The target is a peptidylprolyl isomerase.

Target sequence: MTVPELEGLQIEVTGEGSGPETKRGDTIKVHYKGTLTNGKKFDSSYDRNEPLGFTVGSGQVIKGWDEGLLGMKVGEKRKLTIQPHLAYGNRAVGGVIPANSTLIFETELVKIN

Starting nanobody, numbered sequentially: EVQLVESGGGLVQPGGSLTLSCAASGFIKGFQPNAWYRQAPGKKRELVAGIDFFGNTRYADSVKGRFTISRDNAKNSVYLQMNSLRAEDTAVYYCAAWNLLFLEDSGSAYWGQGTLVTVSS

Folding the sequences together gives this model.
Amino acid sequence: MTVPELEGLQIEVTGEGSGPETKRGDTIKVHYKGTLTNGKKFDSSYDRNEPLGFTVGSGQVIKGWDEGLLGMKVGEKRKLTIQPHLAYGNRAVGGVIPANSTLIFETELVKIN
Amino acid sequence: EVQLVESGGGLVQPGGSLTLSCAASGFIKGFQPNAWYRQAPGKKRELVAGIDFFGNTRYADSVKGRFTISRDNAKNSVYLQMNSLRAEDTAVYYCAAWNLLFLEDSGSAYWGQGTLVTVSS
């Protein structure tokens, strides 16, 4: 099925997965690499060899993630380009992400539930 | 490897002051929000002070006006200034840091090994 689009969120499927798709309320584990538009990496779960676990669609994480990781299959990879209003807005994140930053995440779904 | 290292603990008399430091090493730059917790013998670990990724602070009622949390993002370090220390402040103090993708400090945290603070005459 088509990947949902939201104003300020660009989703590009960069690798195929299989099996059931993520739905709101699923507990999922996701590997990711986050960069600014200038290519500067601000975080990566691969560096820790530990995917991030959370309940998708529940407001635990930034909005671009809560929406951009729905409909995703285990093993699927997505590049998310997230405008500030779906991330941290006009607020800086303590020396890591400047105010009004567009964020780019390369993501991989590791596990559902 | 991800490591949080606390320092600055020790023995101090009531009314004294200590500054605790928590330094992150390895590849956990920018991990926030941050907090200090403490655990006295036979008691549950409790929140002492927290600082979110916007810089807003919060404190346990028992330490308000006496303790100050701060963060130096350039040094990837968090501090707890403890003034007017009391015997009930005796505990092992732990720093904690969360993944920045969480909007709250309710997800899994990274924890340090702790630094002992003893307030005794």

All structures and outcomes described here are computed predictions, not laboratory measurements.

## Positions 27 and 101

What happens with F to H at position 27 (CDR1) and L to W at position 101 (CDR3)?

The predicted loss is large, so the starting design remains the reference. There, binder F27 rests on target D47, and L101 nestles among target Y32, L52, I62, W65 and F105. Tryptophan may overfill this hydrophobic pocket, but the mutant cannot be placed reliably, leaving the cause uncertain.

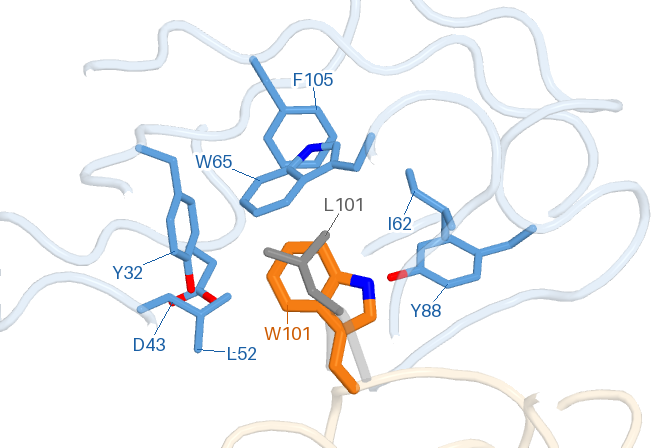
L to W at position 101 (old side chain gray, new orange) is shown with target Y32, W65 and F105 (blue). Here and below, any dashes link polar atoms that lie close in one sampled model; the description keeps to bonds found in a majority of the models.

## Positions 54 and 58

How do F to Y at position 54 and R to E at position 58, both in CDR2, fare?

The modelled interface improves, and this design becomes the reference. The binder shifts: its F54 lay against target R91, whereas Y54 meets target K41, D43 and D47, hydrogen-bonding to D47 and the S44 backbone. A hydroxyl plausibly suits this polar patch. Binder E58 also reaches target G94, where R58 had no stable contact, so either mutation could contribute.

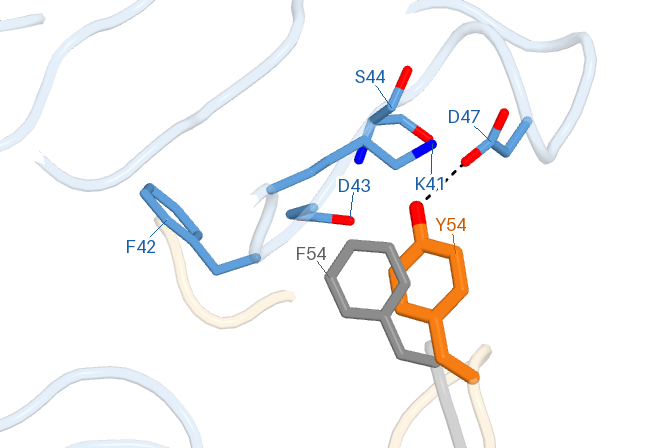
F to Y at position 54 appears near target D43, S44 and D47, with the old binder overlaid on the new pose.

## Positions 30 and 33

What follows from G to S at position 30 and P to Y at position 33 in CDR1?

A large predicted gain follows, and both mutations are kept. Binder S30 only grazes target R48 and E50, as glycine did, while Y33 brushes target G94. These contacts explain little. The benefit may be indirect, since binder Q32 now settles against target D43 and R48, and L100 against target V93.

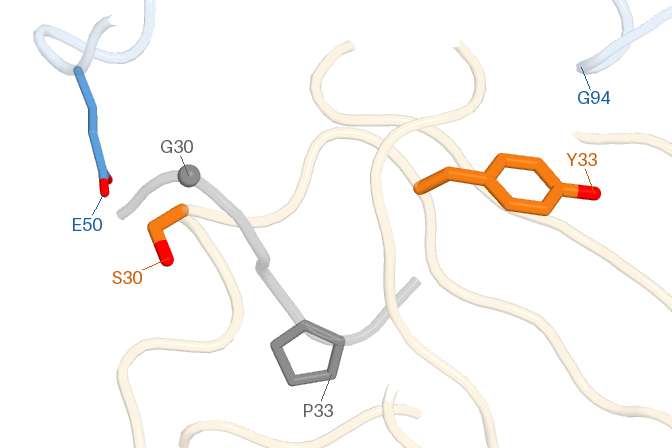
G to S at position 30 and P to Y at position 33 appear with target E50 and G94.

## Positions 99 and 103

In CDR3, what do N to E at position 99 and L to I at position 103 do?

They are expected to reduce affinity greatly. Binder N99 hydrogen-bonds to target Y32 and touches L52; E99 does neither, perhaps because a charge is unwelcome at the pocket's edge. Binder I103 keeps leucine's backbone bond to target Q60, making E99 the likelier cause.

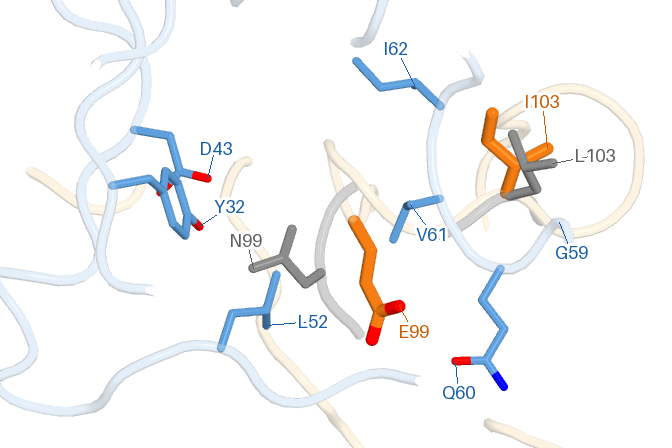
N to E at position 99 and L to I at position 103 appear with target Y32, L52 and Q60.

## Positions 101 and 103

What if L to I at position 103 accompanies L to V at position 101 instead?

This is a poorer predicted binder than the reference. Binder V101 still reaches target W65 and F105 but no longer packs against Y32, L52 or I62, suggesting that valine underfills the pocket. Binder N99 also loses its bond to target Y32, while I103 preserves leucine's contacts.

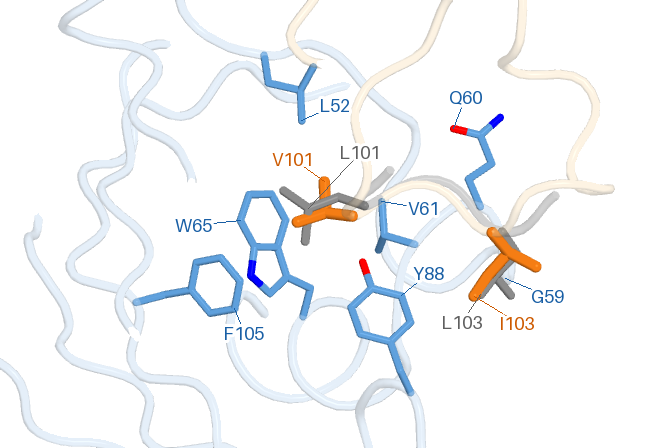
L to V at position 101 and L to I at position 103 appear with target Q60, W65 and F105.

## Positions 102 and 103

What comes of F to Y at position 102 with L to R at position 103?

The pair is predicted to be harmless but no better, so the reference stands. Binder Y102 trades contact with target F54 for a hydrogen bond to the target's G53 backbone. Binder R103 leaves target I62, bonds to the G59 backbone and retains the Q60 backbone bond. The new bonds may offset the lost packing.

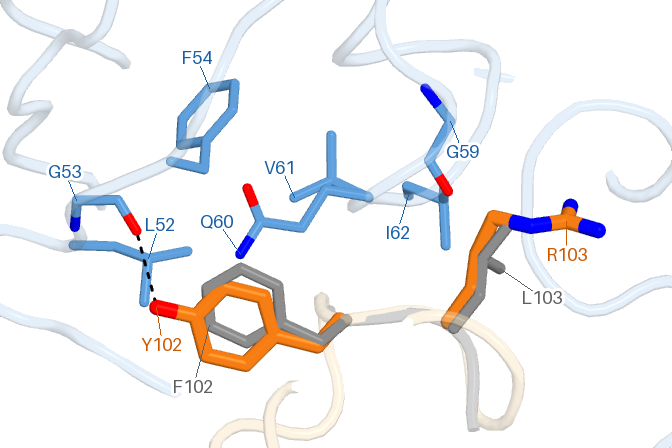
F to Y at position 102 and L to R at position 103 appear with target G53, G59 and Q60.

## Positions 54 and 58 again

How does the design respond to Y to T at position 54 and E to H at position 58?

It suffers a large predicted loss. In the reference, binder Y54 hydrogen-bonds to target S44 and D47, and E58 to the backbone of target G94. Threonine may be too short to replace tyrosine, but no dependable structure emerges to confirm this.

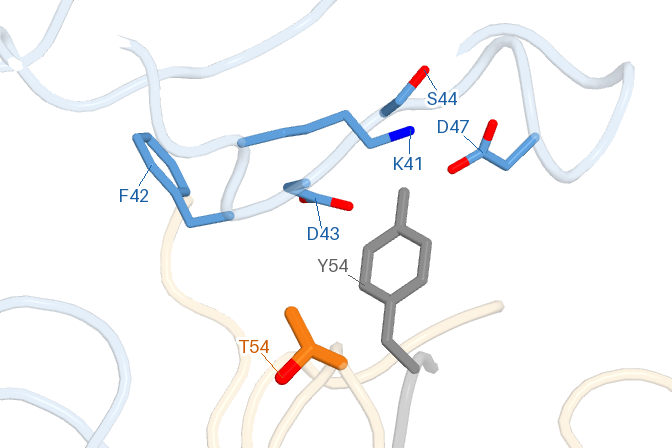
Y to T at position 54 appears with target S44 and D47.

## Positions 31, 100 and 103

What about F to M at position 31, L to V at position 100 and L to W at position 103?

Together they are predicted to be harmful. In CDR1, M31 loses a faint contact with target R48. In CDR3, V100 keeps leucine's contacts with target Y88 and V93, while the bulkier W103 extends to target Y88 but stops packing against Q60. The contacts single out no cause.

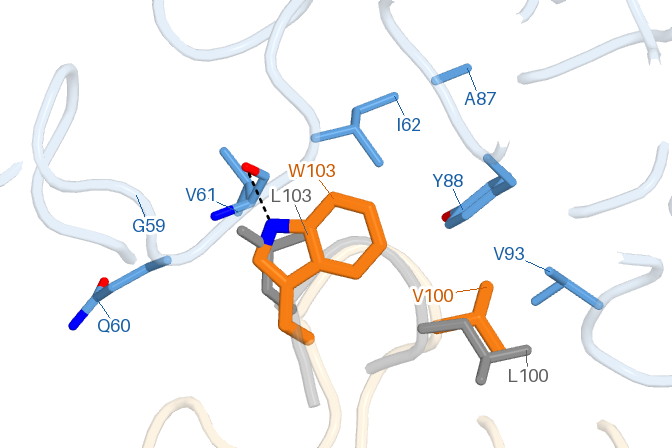
L to V at position 100 and L to W at position 103 appear with target V61, Y88 and V93.

## Positions 58 and 102

What results from E to L at position 58 and F to L at position 102?

The modelled interface deteriorates sharply. The binder's L58 side chain cannot make glutamate's hydrogen bond to target G94. Binder F102 spans target L52, F54, Q60 and V61, whereas leucine reaches only L52, suggesting that this surface favors a broad ring.

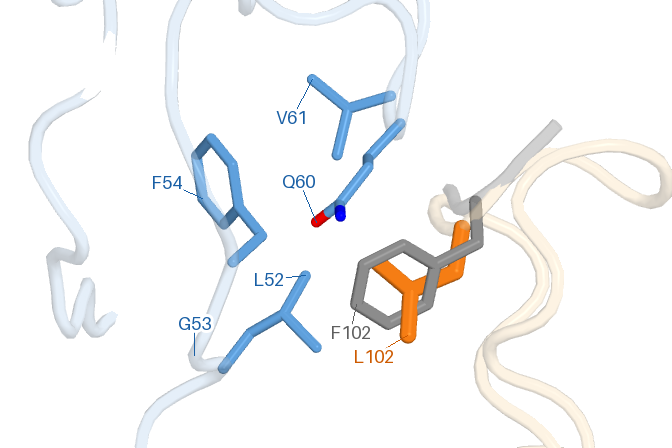
F to L at position 102 appears with target L52, F54 and V61.

## Positions 52, 58 and 103

How do D to H at position 52, E to F at position 58 and L to F at position 103 compare with the reference?

They give a far poorer predicted binder. In CDR2, H52 gains a bond to the backbone of target F42, which aspartate only skimmed, and in CDR3, F103 keeps leucine's contacts. Binder F58, however, loses hold of target G94, a plausible but unisolated cause.

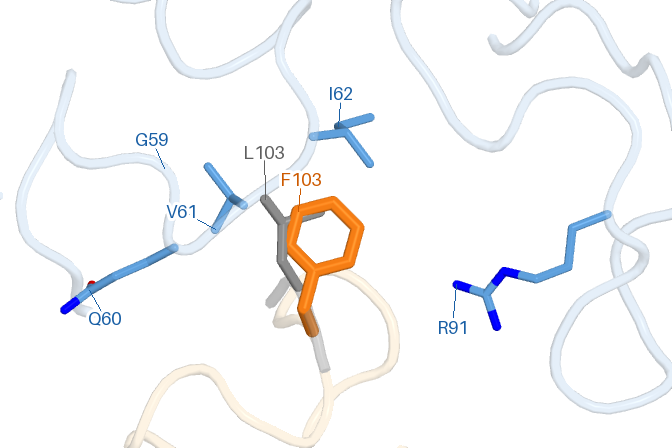
L to F at position 103 appears with target Q60, V61 and I62.

## Positions 30 and 54

What is the effect of S to H at position 30 and Y to H at position 54?

The pair is expected to reduce affinity. Binder H30 meets target R48 more closely than serine did. Binder H54 still bonds to target D47 but loses D43 and S44, so its smaller ring probably replaces tyrosine only partly.

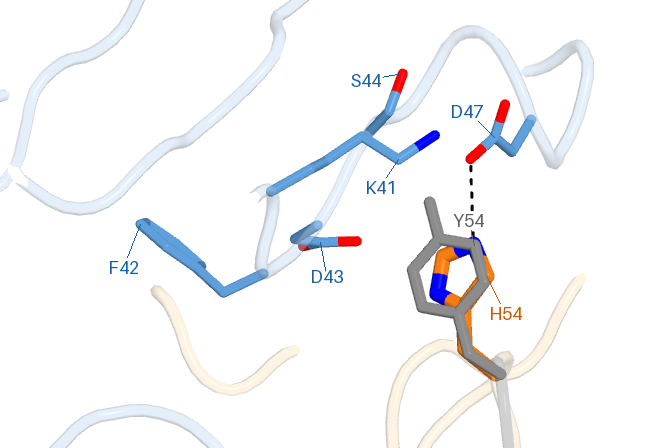
Y to H at position 54 appears with target D43, S44 and D47.

## Positions 32, 52 and 103

Where do Q to N at position 32, D to N at position 52 and L to R at position 103 lead?

They are predicted to be helpful, and all enter the reference. In CDR1, N32 hydrogen-bonds to target D43, where glutamine leaned on D43 and R48. Binder R103 adds a bond to the target's G59 backbone while keeping leucine's contacts, and N52 remains peripheral. The new bonds may explain the gain, but no mutation earns sole credit.

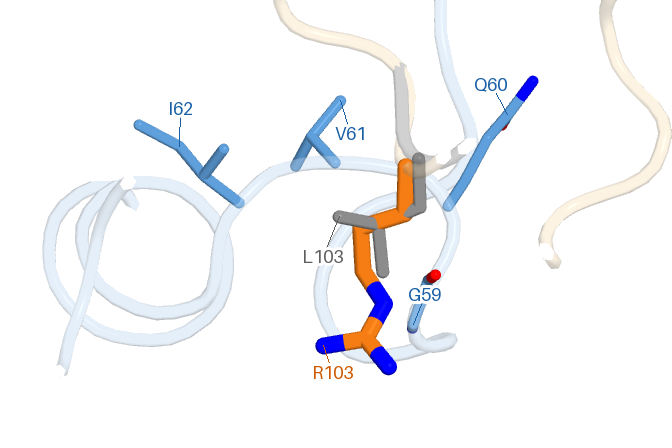
L to R at position 103 appears with target G59, Q60 and I62.

## Positions 32 and 99

What happens with N to K at position 32 and N to Y at position 99?

A large predicted loss results. Binder K32 gives up the bond to target D43 and brings positive charge near target R48, probably causing repulsion. Binder Y99 touches target R48 and L52 but lacks asparagine's bond to Y32.

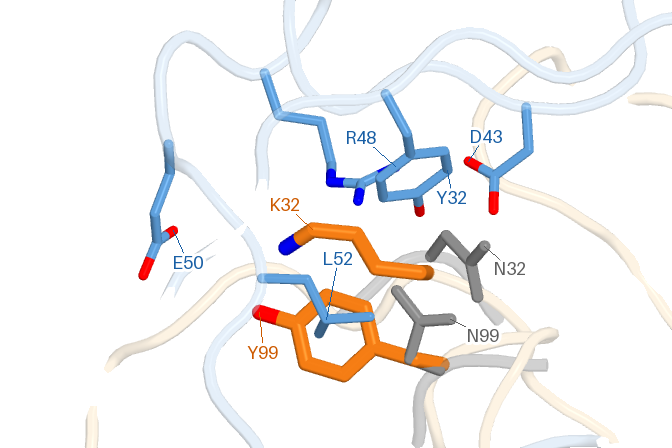
N to K at position 32 and N to Y at position 99 appear with target Y32, D43 and R48.

## Positions 30, 32 and 102

How do S to T at position 30, N to R at position 32 and F to M at position 102 fare?

They are predicted to be very harmful. Binder R32 forms a salt bridge with target E50, yet, like lysine, loses the D43 bond and approaches the positive R48. Binder T30 moves from target L52 to E50, and M102 swaps target V61 for F54; either may also contribute.

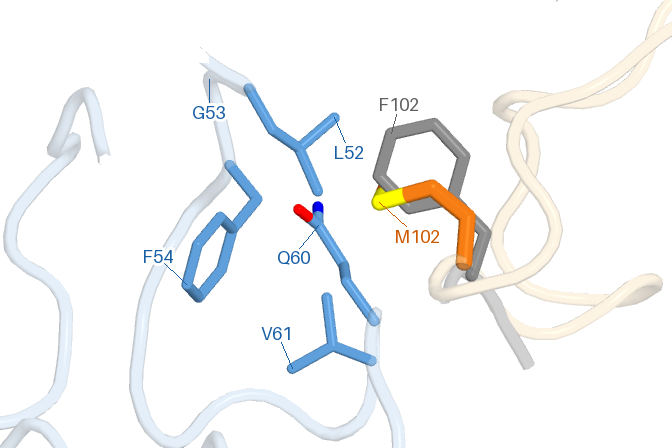
F to M at position 102 appears with target L52, F54 and V61.

## Positions 57, 101 and 106

What follows from T to N at position 57, L to S at position 101 and S to L at position 106?

The modelled interface deteriorates greatly. Small, polar binder S101 keeps the backbone bond to target I62 but packs only against W65, probably leaving the pocket underfilled. Further along CDR3, L106 loses serine's contact with target Q60. Position 57 in CDR2 merely skims target G95 either way.

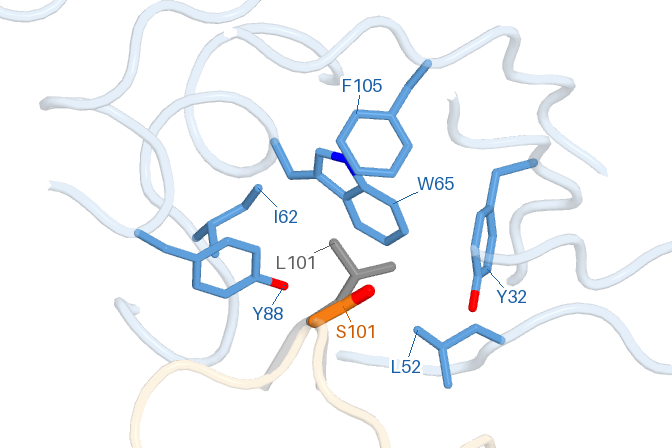
L to S at position 101 appears with target I62, W65 and F105.

## Positions 29, 54 and 102

What do K to R at position 29, Y to A at position 54 and F to H at position 102 do?

They make a much poorer predicted binder. In CDR1, R29 adds a salt bridge to target E50, which lysine only rested against. This apparently cannot compensate for binder A54 losing all of tyrosine's contacts and the more polar H102 scarcely reaching target L52, Q60 and V61.

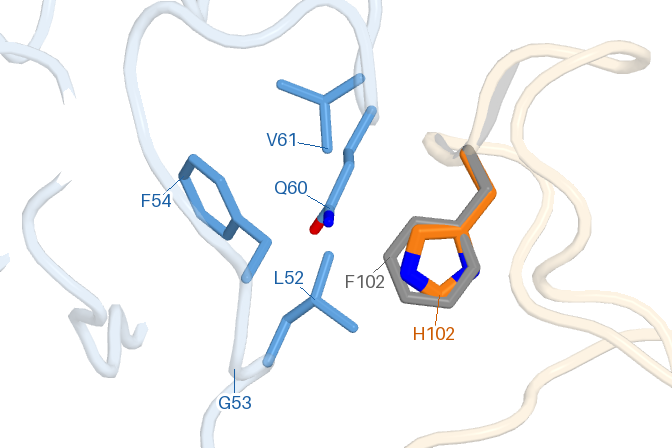
F to H at position 102 appears with target L52, Q60 and V61.

## What the predictions favor

The best design carries S30, N32, Y33, N52, Y54, E58 and R103, and is a far better predicted binder than the start.

Its sequence: EVQLVESGGGLVQPGGSLTLSCAASGFIKSFNYNAWYRQAPGKKRELVAGINFYGNTEYADSVKGRFTISRDNAKNSVYLQMNSLRAEDTAVYYCAAWNLLFREDSGSAYWGQGTLVTVSS

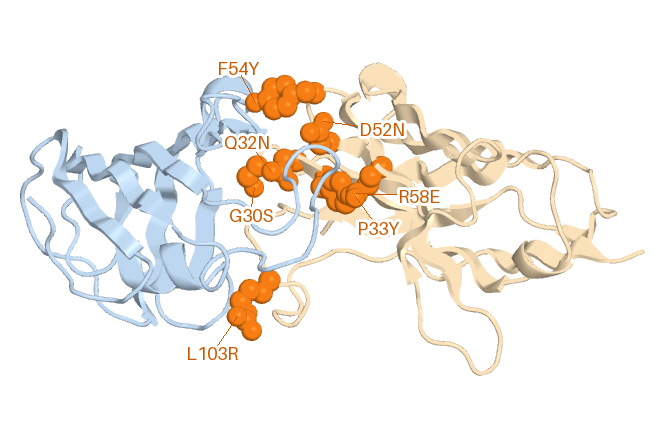
The whole final complex shows the target in pale blue, the binder in pale orange and side chains differing from the start as orange spheres.

Because mutations come in groups, preferences at single positions are inferences. In CDR3, the predictions favor leucine at 101 to fill the hydrophobic pocket, asparagine at 99 to bond with target Y32, and phenylalanine or tyrosine at 102. Position 103 keeps its backbone bond through varied side chains, with arginine adding a bond to target G59.

Around this core, they favor hydrogen-bonding side chains: binder Y54 for target S44 and D47, binder E58 for target G94, and a small, neutral binder N32 for target D43. They argue against positive charge at binder position 32, smaller residues at 54, hydrophobic residues at 58, acidic or bulky residues at 99, resizing 101, and leucine, methionine or histidine at 102.